Interviewer: The target is a response regulatory domain-containing protein from Burkholderiales: MAASSSSSHPDQERPAVPSGVVRAPLNPDTAAAGGLQPLRVLVAEDDRVQQVLLSAHLEACGCLVDIAEDGEEALQAWREHRHRLVITDCRMPRMDGYAFARALRAEPGGTAVRLVGTSADTDDAPLALAAGMERLLQKPVSPGELAALCEAVRRG

The starting design is a 77-residue minibinder: MSERERIRREKAAAQEQAPRIIYPGLKEIRADYRRRLQEAIDAGDEAARAKYQHKLKGVDAAFEQLFRWIAEPKRSQ

In silico complex, binder last:
Amino acid sequence: MAASSSSSHPDQERPAVPSGVVRAPLNPDTAAAGGLQPLRVLVAEDDRVQQVLLSAHLEACGCLVDIAEDGEEALQAWREHRHRLVITDCRMPRMDGYAFARALRAEPGGTAVRLVGTSADTDDAPLALAAGMERLLQKPVSPGELAALCEAVRRG
Amino acid sequence: MSERERIRREKAAAQEQAPRIIYPGLKEIRADYRRRLQEAIDAGDEAARAKYQHKLKGVDAAFEQLFRWIAEPKRSQ
Repeated sequence: MAASSSSSHPDQERPAVPSGVVRAPLNPDTAAAGGLQPLRVLVAEDDRVQQVLLSAHLEACGCLVDIAEDGEEALQAWREHRHRLVITDCRMPRMDGYAFARALRAEPGGTAVRLVGTSADTDDAPLALAAGMERLLQKPVSPGELAALCEAVRRG
Repeated sequence: MSERERIRREKAAAQEQAPRIIYPGLKEIRADYRRRLQEAIDAGDEAARAKYQHKLKGVDAAFEQLFRWIAEPKRSQ
């Protein structure tokens, strides 16, 4: 690190609050919506690349994003926050997206959730629908698809 | 949402997010996955090797998608 730090010791251990980031999106663009409440989206995805892509694009749409890395984690997060939009990978370790979808739909209030699956290769959209997903998107999911999904959820 | 509005949002998101967040994040993930792949090879762990080879293909696909979106927004009029 260059020695051009300000007046204090060059303490390289000062992370910019990487995990405890207070994400108050004081973004005026998202606050201009009539509903004022940012849409909170649950993303069940164990692949870090997909987590980065989905989070970045959803945050650009004004969403708050919670990440879960398997279906059990996802179900627990949903119980806590009652997300109205859930995007889940079909293949995840321990509890996959199909099992997660079935469990979510069995929960009180779970039938009202907009639940969308994602898949990287040849998949069975009928299996996704039978598990309770309303549709299946092919990875990588484009920013336009995510924006359209968020807009549809916000309108009801 | 109108098709025109959707296109505008997609274009703005790609231009705003890609260079600041997505690209550095993908580079860090690729480096980590390459390291984990090498560790799996050194340990003879076939399941981990297959896992990280697959994940690296996903990183390559994500870079390719990102470059397409960045390279095209100005000319798709």

How does it sit?

Designer: All structures and binding effects here are computed rather than measured. The binder's first helix lays Gln17, Ile22, Leu26 and Ile29 along the target helix running from Arg48 to Ala60, and binder Asp32 forms a salt bridge with that arginine. From the second helix, Trp69 rests against target His57, Ser142 and Pro143.

Interviewer: Binder Leu66 has no steady target contact. Would Leu66 to Met disrupt binding?

Designer: No, predicted binding looks undisturbed. The pose shifts and methionine only grazes target Leu53, apparently adding little. Leucine stays.

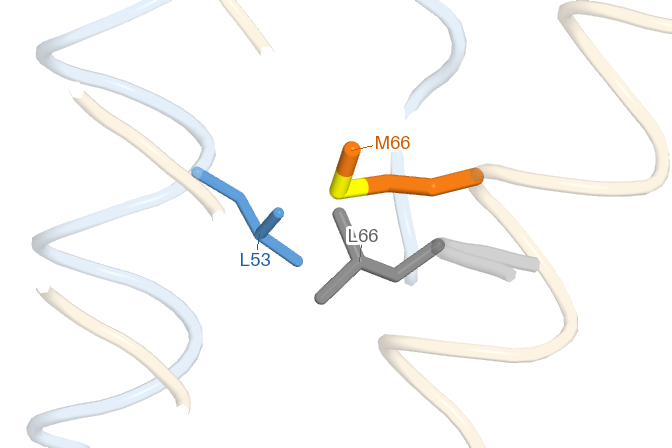
Leu66 to Met near target Leu53, with the old side chain gray, the new one orange and target residues blue. These views use one predicted model apiece and draw its polar contacts as dashes; some don't hold up in repeat predictions, and the text doesn't count them.

Interviewer: Ile29 lies against target Arg48 and Val49. Is Ile29 to Glu enhancing, neutral or detrimental?

Designer: Strongly detrimental in the prediction, with no reliable pose. Despite the nearby arginine, a charged group probably cannot replace nonpolar packing against the valine.

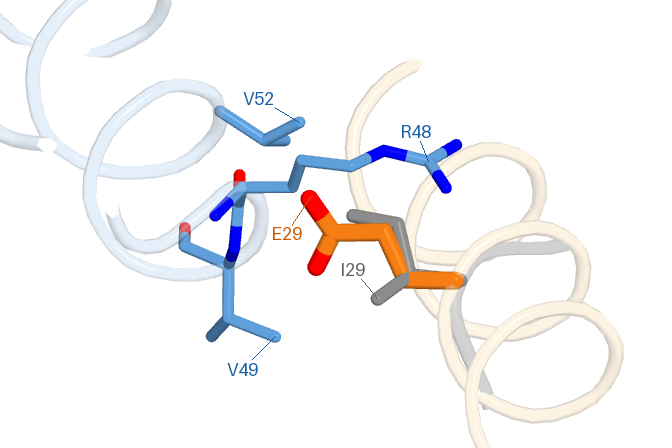
Ile29 to Glu, laid onto the earlier pose, with target Arg48, Val49 and Val52.

Interviewer: Gly25 lacks a steady contact. Does Gly25 to Ala improve on the working design?

Designer: Yes, predicted binding improves, so we keep it. In a shifted pose, alanine meets target Val52. Its methyl group plausibly fills a small gap and steadies the helix.

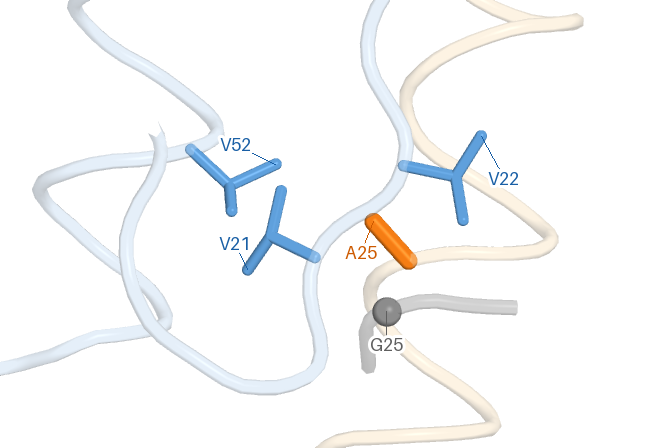
Gly25 to Ala with target Val21, Val22 and Val52.

Interviewer: Back at the contact with target Arg48 and Val49, is Ile29 to Val likely to strengthen binding?

Designer: No, it is predicted to weaken it. Valine keeps both partners, but the pose moves and binder Ile22 loses target Leu53. The shorter side chain may seat the helix less well.

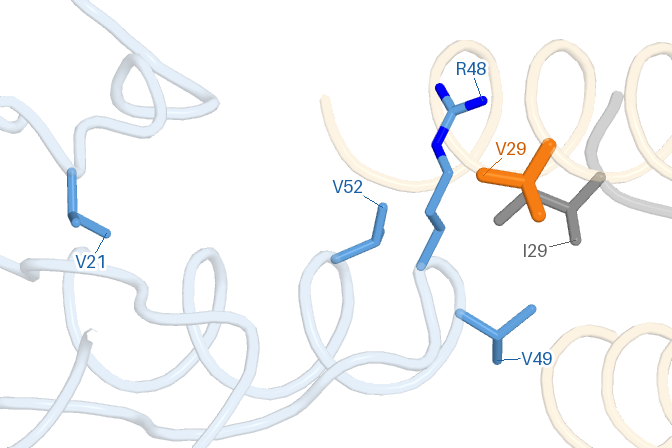
Ile29 to Val with target Arg48, Val49 and Val52.

Interviewer: Glu10 has no steady partner. Does the Glu10 to Ile variant bind more tightly?

Designer: No, predicted binding is essentially unchanged. The binder shifts and isoleucine reaches target Cys61 and Ala147, but these contacts bring no clear gain. It is set aside.

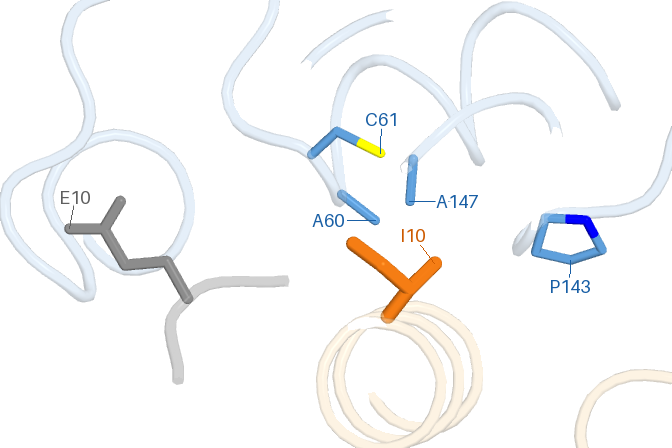
Glu10 to Ile, the old binder laid onto the new pose, with target Cys61 and Ala147.

Interviewer: Now combine Glu10 to Ile, Gln15 to Met and Gly58 to Met. Gln15 touches target Ala60, and Gly58 skims target Val49. Would this disrupt binding?

Designer: No, it enhances predicted binding, and all three join the working design. In the new pose, Ile10 meets target Cys61 and Met15 meets target Pro143, while Met58 still only skims the valine. Binder Ile7 and Ala18 also gain contacts. Broader nonpolar packing may explain it, though no single substitution can take the credit.

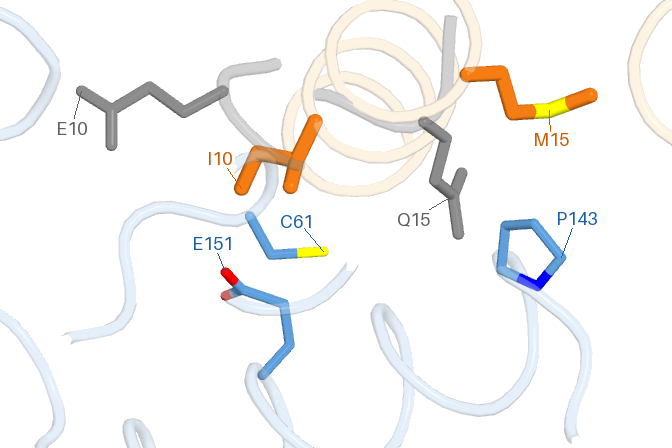
Glu10 to Ile and Gln15 to Met, the old binder laid onto the new pose, with target Cys61, Pro143 and Glu151.

Interviewer: Ala25 touches target Val52, and Trp69 covers target His57 and the stretch from Pro140 to Pro143. How would you classify Ala25 to Val with Trp69 to Tyr?

Designer: Strongly detrimental, as modelled, leaving no dependable pose. Valine may crowd a tight spot, or tyrosine may cover too little surface. This variant cannot separate the two.

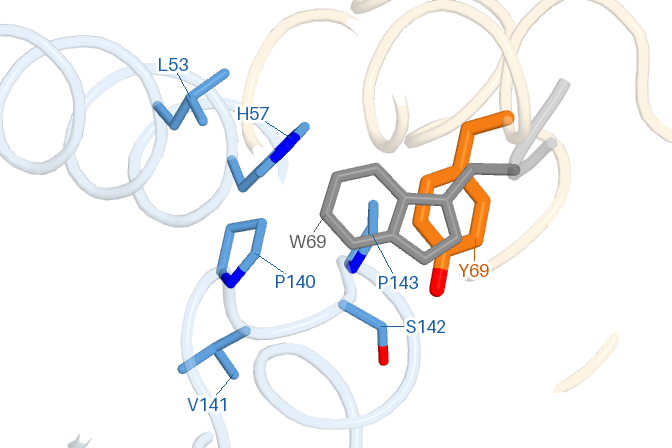
Trp69 to Tyr with target His57 and Pro140 to Pro143.

Interviewer: Ala14 touches target Ala60, Ala18 touches target Ala56 and His57, and Ala62 brushes target Val49 and Leu53. Do Ala14 to Tyr, Ala18 to Tyr and Ala62 to Ile together improve binding?

Designer: No, predicted binding declines sharply, and no credible pose emerges. Three larger side chains probably overfill the space between the helices.

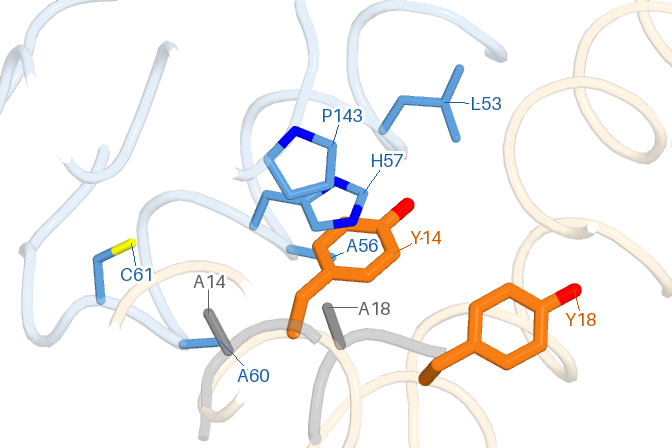
Ala14 to Tyr and Ala18 to Tyr, laid onto the earlier pose, with target Ala56, His57 and Ala60.

Interviewer: Ile22 nestles against target Val52, Leu53 and Ala56. Is Ile22 to His likely to strengthen binding?

Designer: No, weaker binding is expected. Histidine hydrogen-bonds to target Glu59 but leaves Leu53, and the shifted binder loses its salt bridges to target Glu151 and Arg155. One polar bond seems poor compensation for a nonpolar fit.

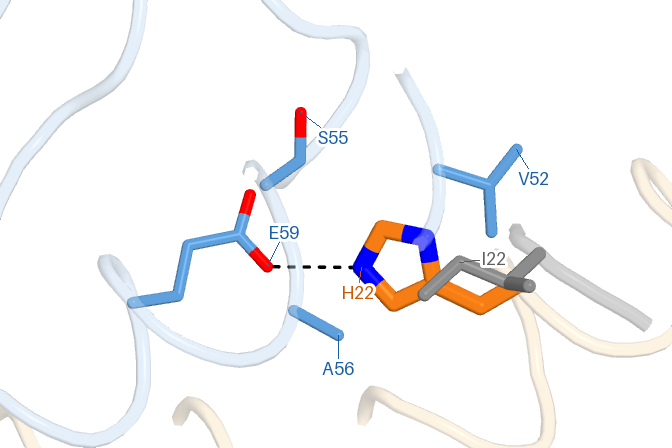
Ile22 to His, the old binder laid onto the new pose, with target Val52, Ser55, Ala56 and Glu59.

Interviewer: Take Ile22 to Val, on that same patch, with Ile10 to Pro, where isoleucine touches target Cys61. Does this variant bind more tightly?

Designer: No, modelled binding is far weaker. The pose changes, proline has no steady contact, and valine hardly reaches the patch. Proline may distort the helix while valine underfills its site.

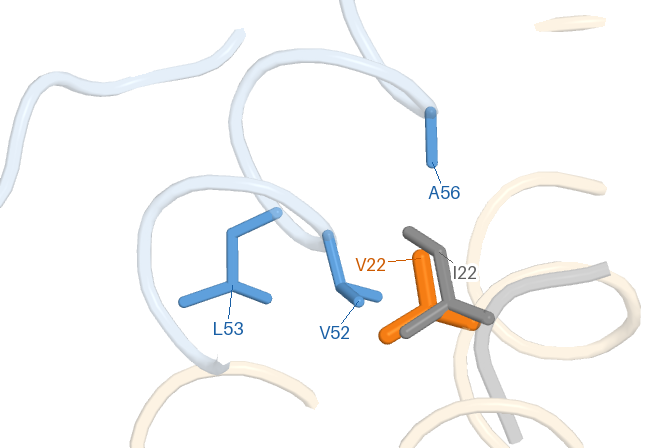
Ile22 to Val, the old binder laid onto the new pose, with target Val52, Leu53 and Ala56.

Interviewer: Glu3 forms a salt bridge with target Arg155, and Ile29 still touches target Arg48 and Val49. Would Glu3 to Gln with Ile29 to Met disrupt binding?

Designer: No, it looks undisturbed in the prediction, and neither is adopted. Methionine keeps both partners and adds target Val52, while the salt bridges from binder positions 3 and 32 disappear. Gains and losses may cancel.

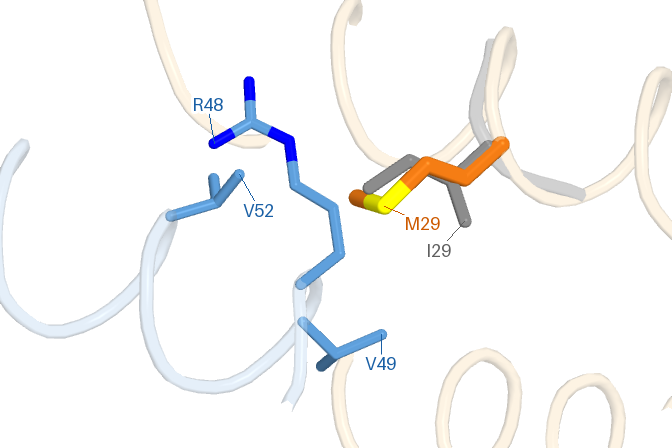
Ile29 to Met with target Arg48, Val49 and Val52.

Interviewer: Val59 lightly touches target Val49. How would you classify Val59 to Ser with Glu3 to Arg, at that bridge to target Arg155?

Designer: Strongly detrimental to predicted binding. Serine contacts the valine, but Arg3 finds no steady partner, and binder Ile7 and Ala18 lose contacts as the pose moves. Repulsion between the arginines is one possible cause.

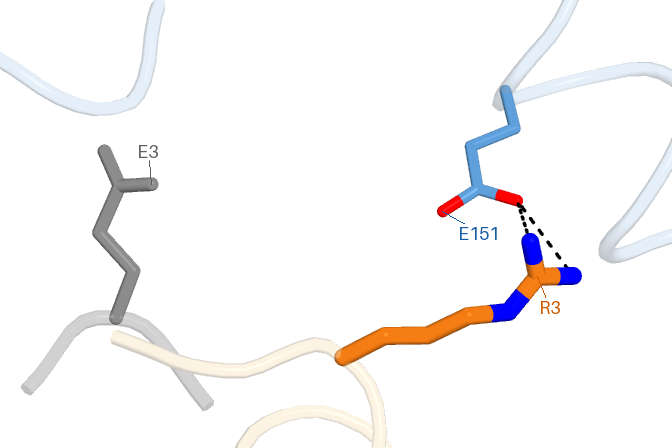
Glu3 to Arg, the old binder laid onto the new pose, with target Glu151.

Interviewer: Ile7 leans on target Glu151, and Trp69 on target His57 and the Pro140 stretch. Does Ile7 to Glu with Trp69 to Asn improve binding?

Designer: No, computed binding falls steeply. The binder shifts, and neither new residue holds a contact. Like charges may repel at position 7, and asparagine offers much less surface than tryptophan.

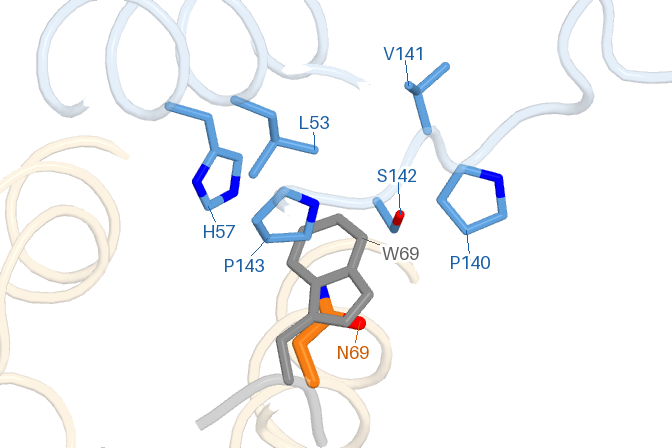
Trp69 to Asn with target His57 and Pro140 to Pro143.

Interviewer: Gln17 now only grazes target Ala60. Is Gln17 to Arg likely to strengthen binding?

Designer: Yes, the prediction improves, and arginine enters the working design. It rests against that alanine and hydrogen-bonds to its backbone, probably helped by its longer reach.

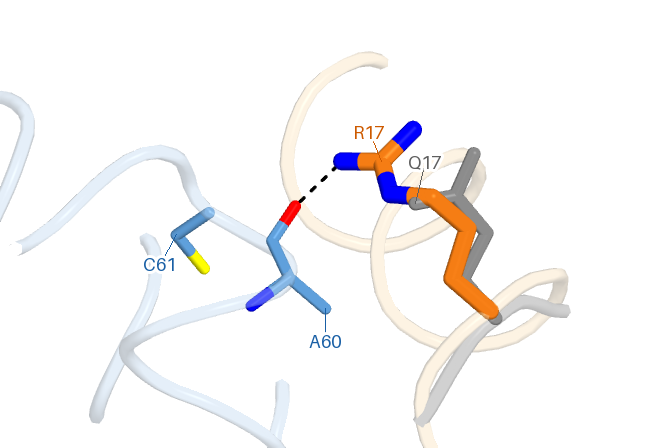
Gln17 to Arg with target Ala60 and Cys61.

Interviewer: Ile10 sits against target Cys61 and Ala147. Does the Ile10 to Glu variant bind more tightly?

Designer: No, predicted binding is far weaker. Glutamate makes no steady contact, and binder Arg6 and Ile7 lose packing as the pose shifts. Isoleucine made little difference on its own earlier, so the design seems to have come to depend on it as the surrounding contacts developed.

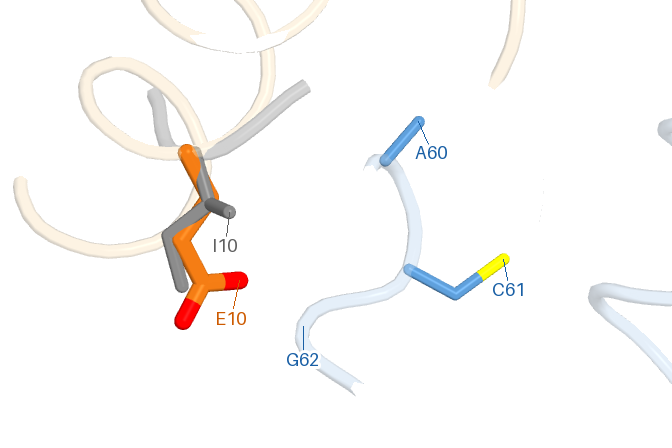
Ile10 to Glu, the old binder laid onto the new pose, with target Ala60, Cys61 and Gly62.

Interviewer: Would Trp69 to Asn alone, at the contact with target His57 and the Pro140 stretch, disrupt binding?

Designer: Yes, severely, in the prediction. Asparagine holds no contact, and binder Lys11, Ala14 and Met15 lose packing too. The broad tryptophan ring appears to anchor the whole pose.

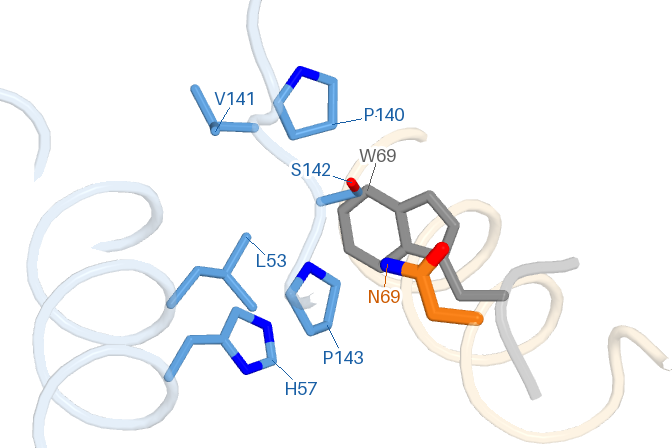
Trp69 to Asn with target Leu53, His57 and Pro140 to Pro143.

Interviewer: Ala18 faces target Ala56 and His57, and Ala25 faces target Val52. How would you classify Ala18 to Tyr with Ala25 to Lys?

Designer: Strongly detrimental, as computed. Tyrosine hydrogen-bonds to the backbone of target Ala56 but loses His57, and lysine scarcely reaches Val52. Binder Arg6 and Ile7 lose packing. Extra bulk probably displaces the helix, though either substitution could be responsible.

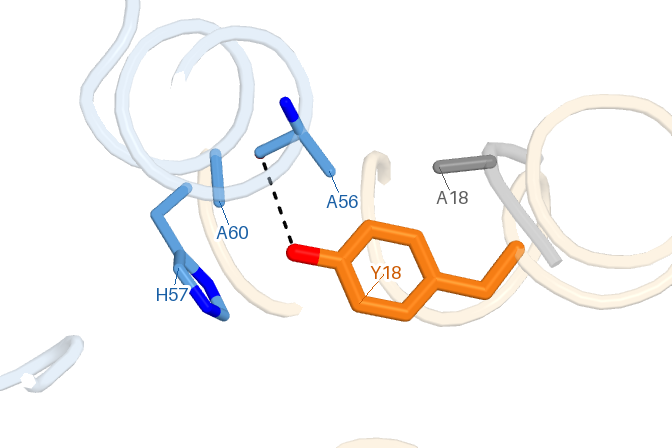
Ala18 to Tyr, the old binder laid onto the new pose, with target Ala56, His57 and Ala60.

Interviewer: Neither Tyr23 nor Pro73 has a steady target contact. Does Tyr23 to Leu with Pro73 to His improve binding?

Designer: Yes, predicted binding improves, and both are kept. Neither new residue holds a target contact, so the contacts do not explain the gain.

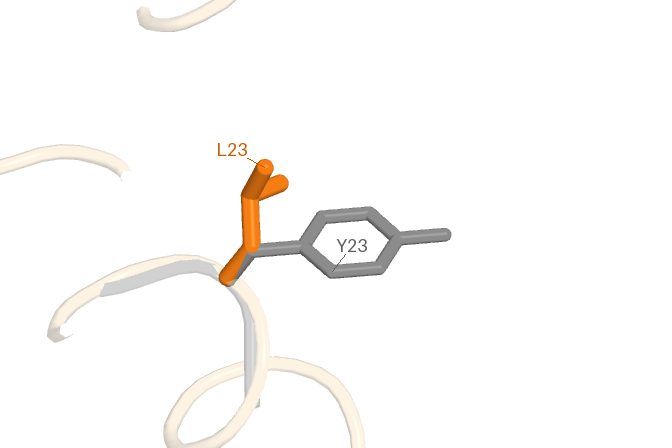
Tyr23 to Leu, with no target residue close enough to be drawn.

Interviewer: Which design comes out best overall?

Designer: That last variant, with a confidently modelled interface and far better predicted binding than the start. It carries Ile10, Met15, Arg17, Leu23, Ala25, Met58 and His73.

Its sequence is: MSERERIRRIKAAAMERAPRIILPALKEIRADYRRRLQEAIDAGDEAARAKYQHKLKMVDAAFEQLFRWIAEHKRSQ

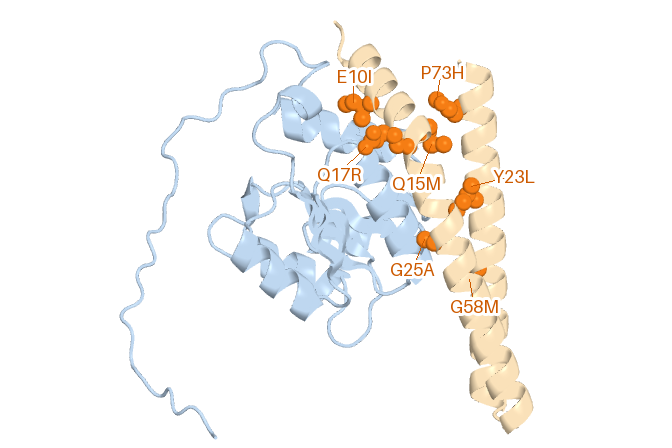
The final complex, target pale blue and binder pale orange, with side chains that differ from the start as orange spheres.

Interviewer: What does this target want from a binder?

Designer: The predictions favor a long helix with a mostly nonpolar face. Binder Ile22 and Ile29 cover the target surface from Arg48 to His57, while Ile7, Ile10 and Met15 extend the packing to target Cys61 and the helix beginning at Pro143. From the second helix, Trp69 supplies a broad aromatic anchor beside target His57 and Pro140.

Alanine appears to suit the close approaches at binder positions 14, 18 and 25, although larger residues there appear only in combinations. Arginine suits position 17, and binder Arg6 and Asp32 pair with target Glu151 and Arg48 at either end.

The predictions argue against glutamate at binder positions 10 and 29, a shorter side chain at 29, histidine at 22 and a small polar residue at 69. An added hydrogen bond appears worthwhile only when the nonpolar packing survives.